Student: The site on this target poses a mixed chemical problem. Much of it is oily, lined with leucine, valine, isoleucine and phenylalanine, yet charged residues such as Glu20, Asp26, Glu63, Lys85 and Arg93 are scattered through it. A binder has to cover the oil and still answer the charges. The target is an HTH merR-type domain-containing protein from Enterococcus, and the binder is a small protein of 63 residues that lays two helices against it.
Target sequence: MSHLFRKLVDNENLLVGISELSQMCDISPRQLRYWEQKGFIQSVPQEENAPRKYRLPTVVKVEMIKTFLDEGFTLAKAVEKADKKIKTAHHIRKVFSGVLQNLEVINERFTIISLGPVDDEGKILHIIHDEETERLQYEVLPANQTIDFKKFKQCTSKQAE
Starting binder sequence: MLIKALRAVISKAMLEISAEDLIEALKKLRKNGSEKSISELRYALRRFVHSFNTLVDIFEDIS

Computed backbone of the complex, before any changes:
């Protein structure tokens, strides 16, 4: 999540003109100007009389509003729903910021999700799902240490005990 | 089971891939403003928004 928002924001030279946004989302330029006038979306601050440009996060919001409009919601409700989604995503970003380190599938059987750091020493929590037994196990290891799979293949009864 | 947590992690990974696809589609439009480039960007945007809402829905379903 944190890499996602950084990529969208850090590409500030990737601007979308009002004509392009209109074509992408099937929203007329007049409607887009109206939405901006109402404060529902914001263009990039521009010199006087410069063409309107939009950053990618705003382009995403326009598409979200359009999606809700196509579902039959009013404009005001569609904007409210889009804003709620974006607000929830901001909270998700805080939770997941720097947390997911790795995701692996081994032998089409073990799914390993590596999360961290989980303490002041920088240790990583590895969650291991075994598709065959449906067991879910975990291991907390230093960042430079890999999982020893021998423990998981032999220790099913020990873990249950 | 931790199925909901696993779904959230997978959904986040899919969202990041769709974000990369969206950025690449926009870069293509900058180089070539053809109708095909706009159609590709439109598709990438819709996929990204779908993935975005999927992840948010997983978290909203937690409460």
């Amino acid at each position: 999540m944190s890499h996602l928002f950084r990529k969208l924001v850090d590409n500030e030279n990737l601007l979308v003109g009002i004509s392009e946004l209109s074509q992408m989302c099937d929203i007329s330029p007049r409607q887009l100007r109206y939405w901006e006038q109402k404060g529902f979306i914001q263009s990039v601050p521009q010199e006087e009389n410069a063409p309107r440009k939009y950053r990618l996060p705003t382009v995403v919001k326009v598409e979200m509003i359009k999606t809700f409009l196509d579902e039959g919601f009013t404009l005001a409700k569609a904007v409210e729903k889009a804003d709620k989604k974006i607000k929830t995503a901001h909270h998700i970003r805080k939770v997941f910021s720097g947390v997911l380190q790795n995701l692996e599938v081994i032998n089409e059987r073990f799914t390993i999700i590596s999360l961290g750091p989980v303490d002041d020493e920088g240790k990583i929590l590895h969650i291991i799902h075994d598709e065959e037994t449906e067991r879910l196990q975990y291991e907390v290891l230093p960042a430079n240490q890999t999982i020893d799979f021998k423990k998981f293949k032999q220790c099913t009864s020990k873990q249950a005990e | 089971m931790l199925i909901k947590a696993l779904r959230a992690v997978i959904s986040k990974a899919m969202l990041e891939i769709s974000a990369e696809d969206l950025i690449e589609a926009l870069k293509k439009l900058r180089k070539n403003g053809s109708e095909k480039s706009i159609s590709e960007l439109r598709y990438a945007l819709r996929r990204f928004v779908h993935s975005f809402n999927t992840l948010v829905d997983i978290f909203e379903d937690i409460s």

Tutor: One caution first: every structure and every outcome we discuss is computed by a model, and none has been measured in a laboratory. In the starting model, the binder's helix 1 runs past target residues such as Ile113 and Leu14, while helix 2 lies along Met24, Val60, Met64, Lys85 and Ile92. The starting design is our first reference.

Student: The first round changes helix 2 in three places: phenylalanine 52 to isoleucine, asparagine 53 to leucine and isoleucine 62 to leucine. Phe52 packs against the target's Phe5, Met64, Lys85 and Ala89, Asn53 lies against Lys85, and Ile62 has no steady contact. What happens?

Tutor: The variant comes out ahead in the prediction and becomes the reference. Ile52 keeps Phe5 and Met64 but gives up Lys85 and Ala89, while Leu53 holds Lys85 and adds Met64. Residue 62 still touches nothing steadily. A likely reason is that leucine suits the oily side of Met64 better than a polar asparagine does, though the three substitutions are not separated.

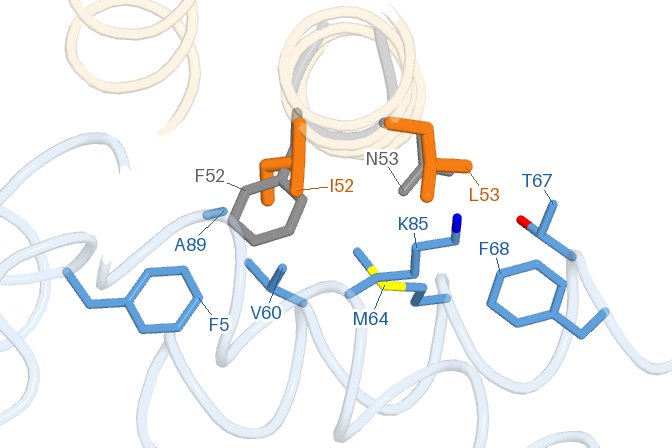
Binder phenylalanine 52 to isoleucine and asparagine 53 to leucine, old side chains gray and new ones orange, with target residues including Phe5, Met64, Lys85 and Ala89 in blue. These views use one predicted model apiece and draw its polar contacts as dashes; the text goes by what most predictions agree on, which may be fewer bonds.

Student: Next come glutamate 16 to phenylalanine on helix 1 and leucine 53 to tyrosine on helix 2. In the reference, Glu16 forms salt bridges with the target's Lys7 and Arg93, and Leu53 packs on Met64 and Lys85.

Tutor: The predicted effect is strongly negative, so the reference stands. The model cannot settle on a placement for this variant, which leaves no new contacts to read. One inference is that phenylalanine 16 has no negative charge to offer Lys7 and Arg93; the share owed to tyrosine 53 is unknown.

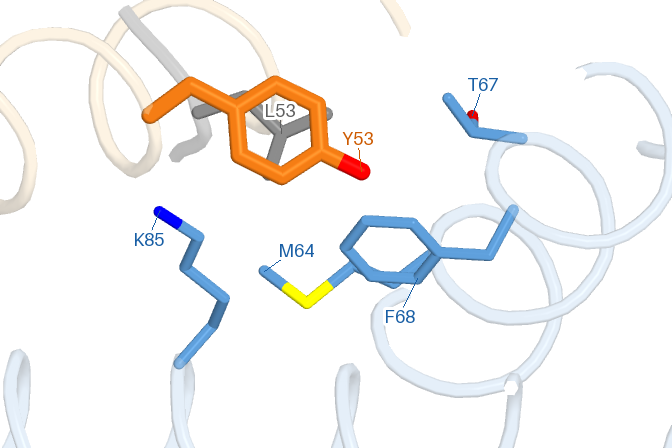
Binder leucine 53 to tyrosine, with target residues Met64, Thr67, Phe68 and Lys85.

Student: Then arginine 42 to lysine and phenylalanine 59 to tryptophan, both on helix 2. Arg42 packs on the target's Met24 and forms a salt bridge with Asp26, and Phe59 packs on Ile92 and Phe96.

Tutor: Here the modelled interaction gets stronger, and both substitutions are carried forward. Lys42 repeats both of the arginine's contacts. Trp59 keeps Ile92 and Phe96 and reaches Val95 as well, so the larger aromatic surface may cover more of the oil. That remains an inference, since the two changes arrive together.

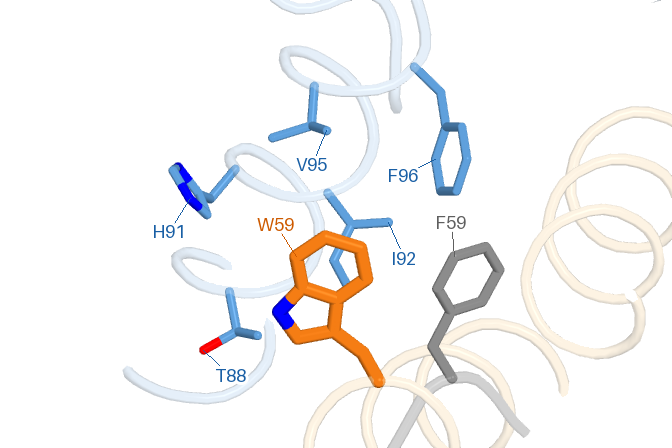
Binder phenylalanine 59 to tryptophan, with target residues Thr88, His91, Ile92, Val95 and Phe96.

Student: This round has leucine 6 to lysine and lysine 12 to phenylalanine on helix 1, plus leucine 45 to histidine on helix 2. Leu6 packs on the target's Ile127, Lys12 on Phe96, and Leu45 on Met24, Val59, Val60 and Glu63.

Tutor: It falls far behind the reference in the prediction and is dropped. Lys6 moves to His129 and hydrogen-bonds to the backbone of Glu134. Phe12 packs on Phe96, Leu103 and Ile113. His45 loses Val60 but gains a hydrogen bond to the backbone of Val59. New polar contacts evidently don't rescue the variant; perhaps placing polar groups where leucines covered oil costs more than they return.

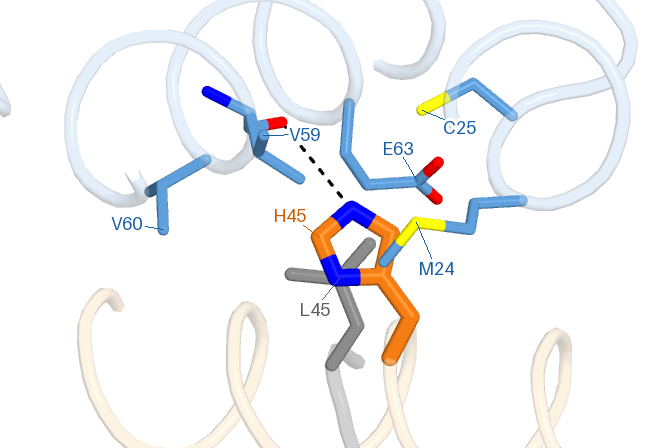
Binder leucine 45 to histidine, with target residues Met24, Cys25, Val59, Val60 and Glu63.

Student: Now leucine 2 to isoleucine and lysine 12 to phenylalanine, both on helix 1. Leu2 has no steady contact, and Lys12 again starts out packed on the target's Phe96.

Tutor: This pair comes out ahead in the prediction, and the reference now carries Ile2 and Phe12. Ile2 only grazes Tyr138, while Phe12 packs on Arg93 and Phe96. Swapping a positive lysine for an aromatic ring plausibly suits a spot beside Phe96 and the positively charged Arg93. Since Phe12 also appears in the failed round before this one, that failure more likely lies with its companions.

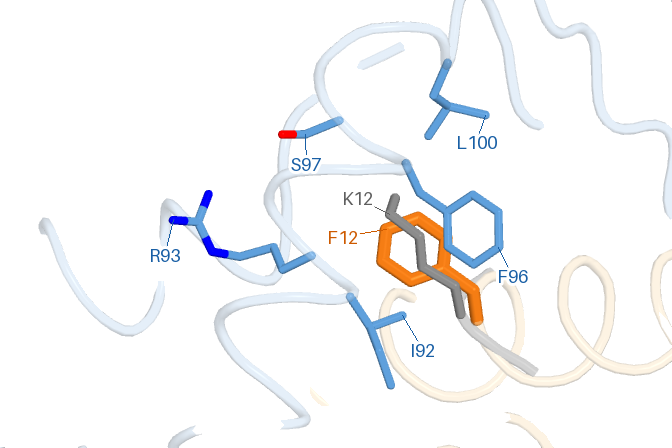
Binder lysine 12 to phenylalanine, with target residues Ile92, Arg93, Phe96, Ser97 and Leu100.

Student: Three helix 2 positions change next: valine 49 to phenylalanine, leucine 53 to tryptophan and leucine 55 to asparagine. Val49 packs on the target's Glu63 and Met64, Leu53 on Met64 and Lys85, and Leu55 on Ile92.

Tutor: The modelled interaction gets much weaker, and the reference is unchanged. No trustworthy pose emerges, so the new side chains' contacts are unknown. Asparagine 55 would set a polar group against oily Ile92, which may contribute, but the two bulkier residues could matter just as much.

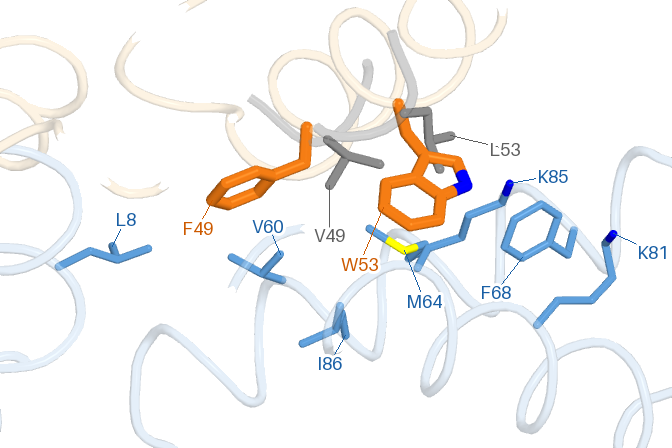
Binder valine 49 to phenylalanine and leucine 53 to tryptophan, laid onto the earlier design's pose, with target residues including Val60, Met64, Phe68 and Lys85.

Student: What about valine 9 to methionine on helix 1, with valine 49 to tryptophan and glutamate 60 to tryptophan on helix 2? Val9 sits among the target's Phe96, Ile113, Leu115 and Ile127, Val49 touches Glu63 and Met64, and Glu60 forms a salt bridge with Lys85.

Tutor: A large negative effect is predicted, and nothing is kept. Again the model offers no dependable arrangement to inspect. Tryptophan 60 cannot supply the negative charge that pairs with Lys85, which is one plausible cost among three.

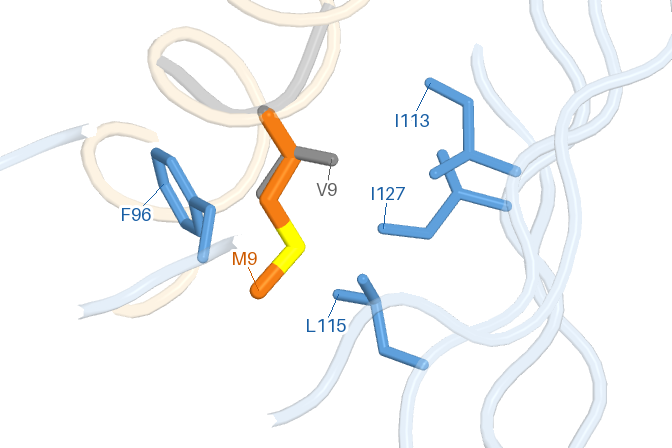
Binder valine 9 to methionine, laid onto the earlier design's pose, with target residues Phe96, Ile113, Leu115 and Ile127.

Student: The following round pairs leucine 29 to tyrosine on helix 1 with leucine 41 to alanine and glutamate 60 to arginine on helix 2. Leu29 brushes the target's Glu20, Leu41 packs on Met24, and Glu60 still has its salt bridge with Lys85.

Tutor: The variant comes out behind in the prediction, though not by the wide margins of other failures, and the reference holds. Tyr29 packs on Glu20 and hydrogen-bonds to it, and Ala41 still touches Met24. Arg60, however, now sits near Lys85, positive beside positive. That reversed charge is the likeliest reason, although the binder's unchanged Arg30 also loses its salt bridge with Glu20.

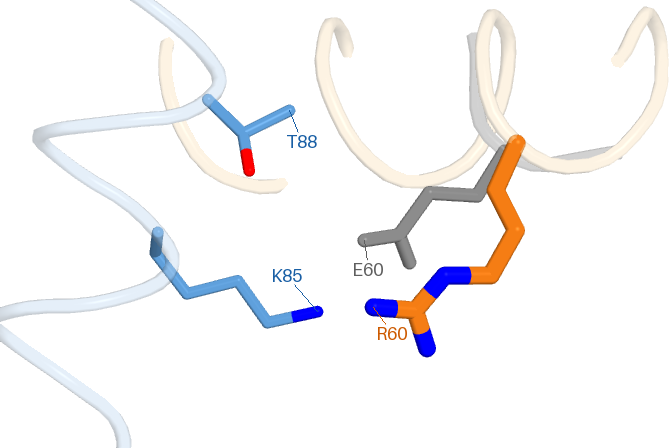
Binder glutamate 60 to arginine, with target residues Lys85 and Thr88.

Student: Next are leucine 6 to tyrosine and isoleucine 23 to methionine on helix 1, and valine 56 to methionine on helix 2. Leu6 now packs on the target's Ile127, Leu136 and Tyr138, Ile23 on Lys7 and Leu8, and Val56 on Lys85, Thr88 and Ala89.

Tutor: This one lands far behind in the prediction, so the reference stays put. Oddly, the new residues are well occupied. Tyr6 packs on Thr111, Ile113, Ile127, His129 and Leu136 and hydrogen-bonds to His129; Met23 touches Leu4, Leu8 and Leu14; Met56 adds Ile92. Meanwhile the binder's Ile10 loses His129 and Leu136. The bulkier tyrosine may crowd its neighbors, but the contacts don't fully explain so large a drop.

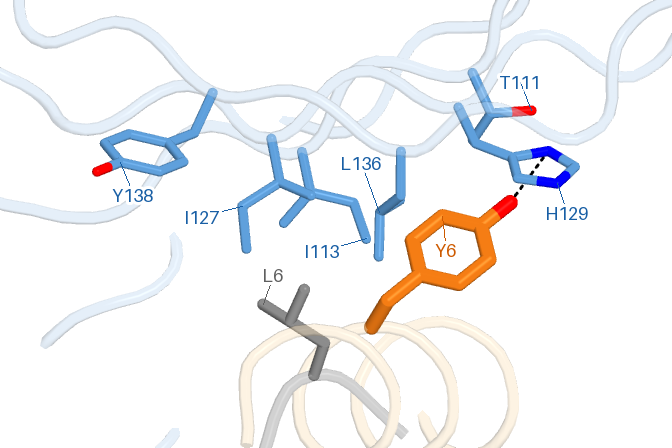
Binder leucine 6 to tyrosine, with target residues Thr111, Ile113, Ile127, His129, Leu136 and Tyr138.

Student: Then leucine 22 to phenylalanine on helix 1, with leucine 45 to glutamate and valine 49 to alanine on helix 2. Leu22 grazes the target's Leu8 and Val60, Leu45 packs on Met24, Val59, Val60 and Glu63, and Val49 on Glu63 and Met64.

Tutor: The predicted effect is negative, and heavily so; the reference survives. There is no confident model of the new interface. Glutamate 45 would bring a charge into the oily patch of Met24, Val59 and Val60, a reasonable suspect, but not an isolated one.

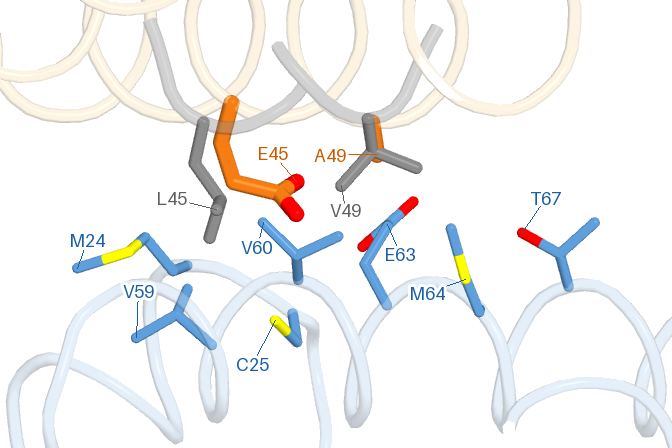
Binder leucine 45 to glutamate and valine 49 to alanine, with target residues including Met24, Val59, Val60, Glu63 and Met64.

Student: Now lysine 27 to isoleucine at the end of helix 1, and arginine 46 to lysine and phenylalanine 48 to histidine on helix 2. Lys27 packs on the target's Leu14, Arg46 only skims Glu63, and Phe48 packs on Phe5, Leu8 and Val60.

Tutor: The modelled interaction gets stronger, and all three join the reference. Ile27 merely brushes Leu14, and His48 keeps Val60 alone. Lys46, by contrast, forms a salt bridge with Glu63, and this pairing of opposite charges may be what helps. The contacts lost at 48 don't account for a gain, so histidine's own effect stays open.

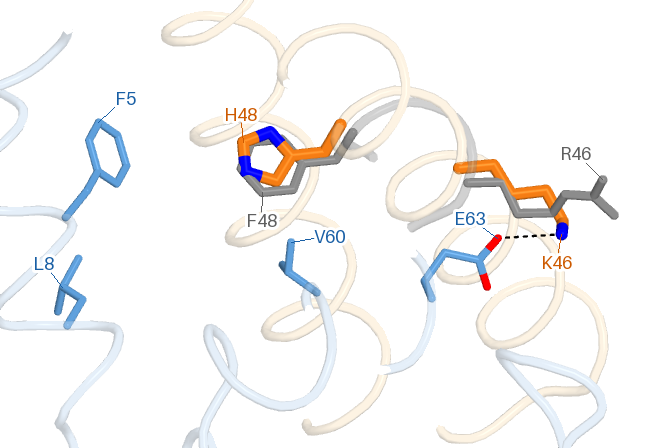
Binder arginine 46 to lysine and phenylalanine 48 to histidine, with target residues Phe5, Leu8, Val60 and Glu63.

Student: Leucine 6 to tyrosine returns, this time with isoleucine 10 to methionine on helix 1 and leucine 45 to tryptophan on helix 2. Leu6 packs on the target's Ile127, Leu136 and Tyr138, Ile10 on Ile127, His129 and Leu136, and Leu45 on Met24, Val59, Val60 and Glu63.

Tutor: Once more the variant drops far behind in the prediction and is set aside. Tyr6 again hydrogen-bonds to His129, and it packs on Ile113, Ile127, His129 and Leu136. Met10 retains none of the isoleucine's contacts and touches only Ile113. Trp45 trades Glu63 for Leu56. Oversized side chains may be disturbing a close fit, since unchanged neighbors such as Val9 and Ile17 lose contacts too.

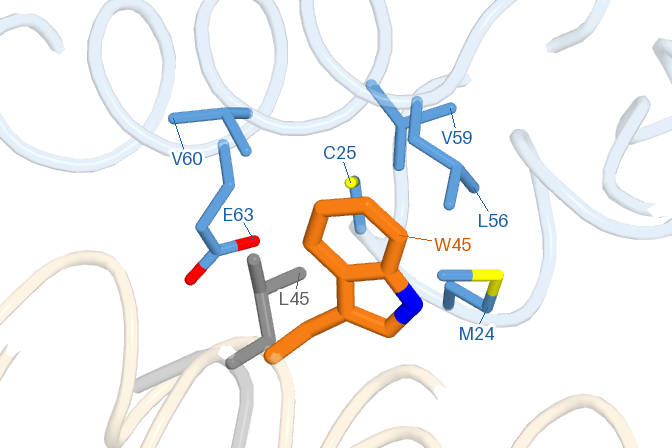
Binder leucine 45 to tryptophan, with target residues Met24, Cys25, Leu56, Val59, Val60 and Glu63.

Student: A pair follows: phenylalanine 12 to tyrosine on helix 1 and leucine 45 to aspartate on helix 2. Phe12 now packs on the target's Arg93, Phe96, Leu100 and Ile113, and Leu45 has its usual four partners.

Tutor: The computed interaction becomes much weaker, and the reference remains. The modelled pose is too uncertain to show what the new residues touch. Aspartate 45 puts a charge where leucine met mostly oily neighbors, which probably hurts, while tyrosine 12 can't be judged separately.

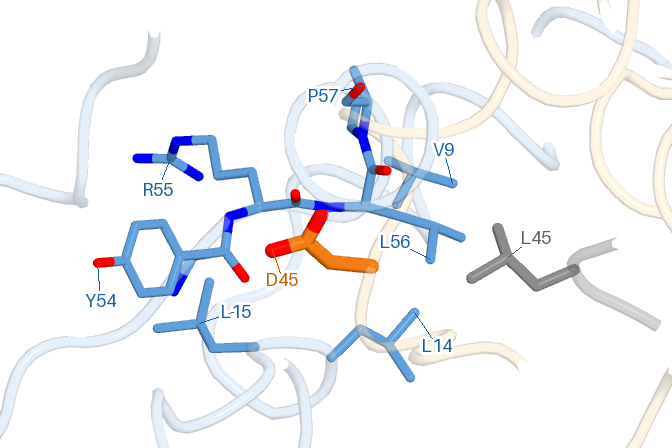
Binder leucine 45 to aspartate, laid onto the earlier design's pose, with target residues including Val9, Leu14, Leu15 and Leu56.

Student: Next, leucine 22 to glutamate on helix 1, and isoleucine 52 to methionine and leucine 55 to tyrosine on helix 2. Leu22 packs on the target's Leu56, Ile52 on Met64 and Leu55 on Ile92.

Tutor: It trails the reference by a wide margin in the prediction and goes no further. Glu22 still touches Leu56, Met52 packs on Val60, Met64 and Ala89, and Tyr55 packs on Ala89 and Ile92 and hydrogen-bonds to the backbone of Arg93. More contacts, then, don't guarantee a better prediction. A charged glutamate against oily Leu56 is one possible cost.

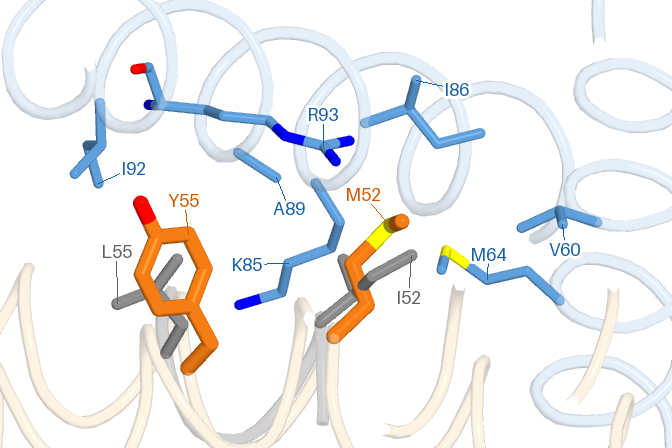
Binder isoleucine 52 to methionine and leucine 55 to tyrosine, with target residues including Val60, Met64, Ala89, Ile92 and Arg93.

Student: Helix 2 takes three more: leucine 45 to lysine, valine 49 to tyrosine and isoleucine 52 to glutamate. Leu45 packs on the target's Met24, Val59, Val60 and Glu63, Val49 on Glu63 and Met64, and Ile52 on Met64.

Tutor: A strongly negative effect is predicted, leaving the reference as it was. No reliable pose is available. Lysine 45 has the right charge for nearby Glu63, yet the variant still fails, so the trouble with charge at 45 may be the oily surroundings rather than its sign. Glutamate 52 poses a similar problem beside Met64.

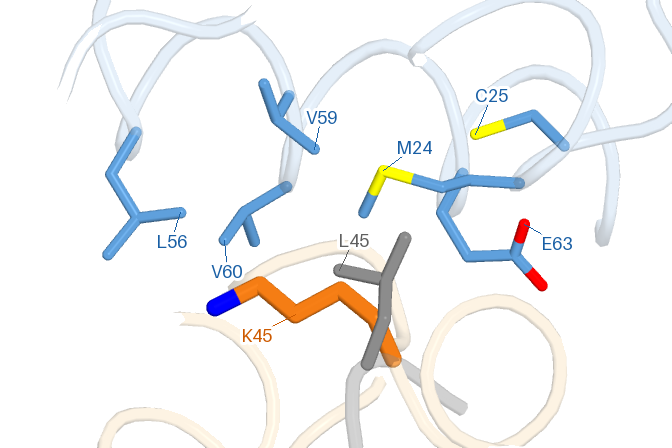
Binder leucine 45 to lysine, laid onto the earlier design's pose, with target residues Met24, Cys25, Leu56, Val59, Val60 and Glu63.

Student: And isoleucine 17 to valine on helix 1, with leucine 45 to proline and leucine 55 to phenylalanine on helix 2? Ile17 packs on the target's Val105, Leu45 on the same four residues, and Leu55 on Ile92.

Tutor: The variant finishes far behind in the prediction and is not adopted. Val17 has no steady contact, Pro45 keeps only Met24 and Glu63, and Phe55 adds Phe96 to Ile92. Proline is a poor fit within a helix, so it is the natural suspect, though not a proven one.

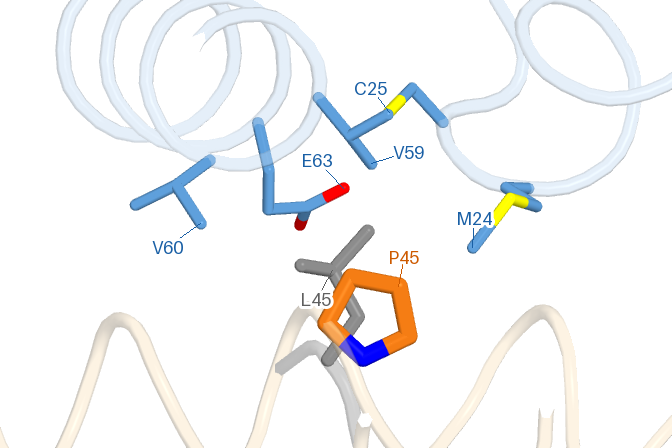
Binder leucine 45 to proline, with target residues Met24, Cys25, Val59, Val60 and Glu63.

Student: Another round alters helix 1 alone: glutamate 16 to arginine and leucine 22 to glycine. Glu16 forms a salt bridge with the target's Arg93, and Leu22 packs on Leu56.

Tutor: The modelled interaction gets far weaker, and the reference is kept. Arg16 makes only light contact with Ser2, Leu100 and Leu103, and Gly22 has no steady partner. Losing the negative charge that answers Arg93 probably matters, but glycine also removes an oily side chain.

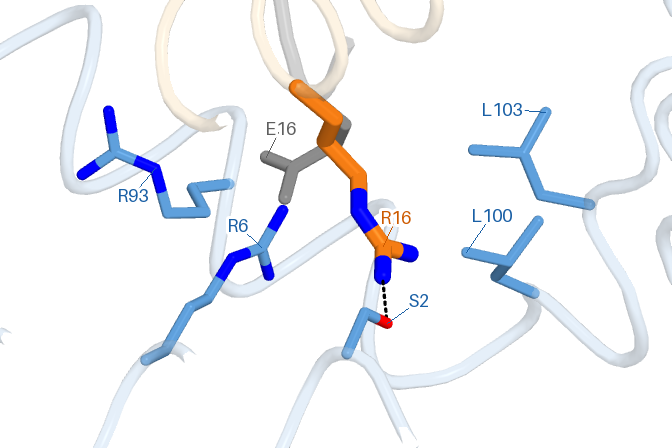
Binder glutamate 16 to arginine, with target residues Ser2, Arg6, Arg93, Leu100 and Leu103.

Student: So which design is the overall best?

Tutor: The reference from the round that brought in Ile27, Lys46 and His48, which also carries the earlier gains. It is predicted to be far better than the starting design, with a confident modelled interface.
Final binder sequence: MIIKALRAVISFAMLEISAEDLIEALIKLRKNGSEKSISELKYALKRHVHSILTLVDIWEDLS

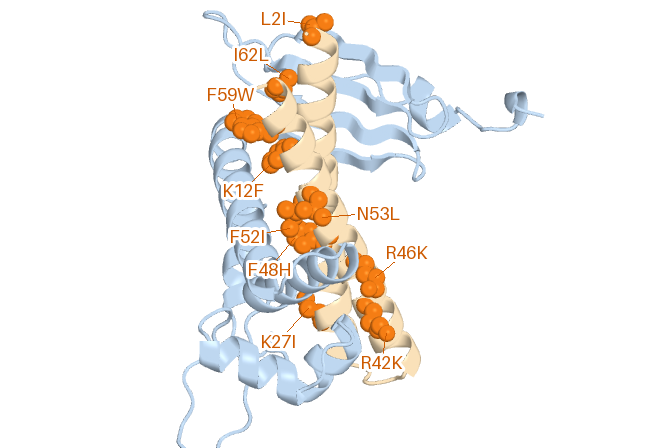
The whole final complex, target in pale blue and binder in pale orange, with the side chains that differ from the start as orange spheres.

Student: What does this target want from a binder, then?

Tutor: The predictions favor an oily core with charges placed at particular points. On helix 1, Leu6, Val9 and Ile10 cover Ile113, Ile127 and Leu136, and Phe12 covers Phe96. On helix 2, Leu45 meets Met24, Val59 and Val60, Val49 and Ile52 meet Met64, Leu53 lies over Met64 and Lys85, and Leu55 and Trp59 cover Ile92. These places call for oily side chains of fitting size.

Student: And the charges?

Tutor: Negative residues suit the target's positive ones: Glu16 facing Arg93, and Asp57 and Glu60 facing Lys85. Positive residues suit its negative ones: Arg30 with Glu20, Lys42 with Asp26, and Lys46 with Glu63.

Student: What should a designer avoid?

Tutor: Be most wary at Leu45: histidine, glutamate, tryptophan, aspartate, lysine and proline all appear in variants predicted to be far worse. Val49 shows a similar pattern with phenylalanine, tryptophan, alanine and tyrosine, as does Leu6 with lysine and tyrosine. The predictions also disfavor variants that replace Glu16 or Glu60. Every one of those failures includes other substitutions, so these are strong hints rather than isolated effects. Finally, don't simply count contacts: several variants gain some and are still predicted to be worse.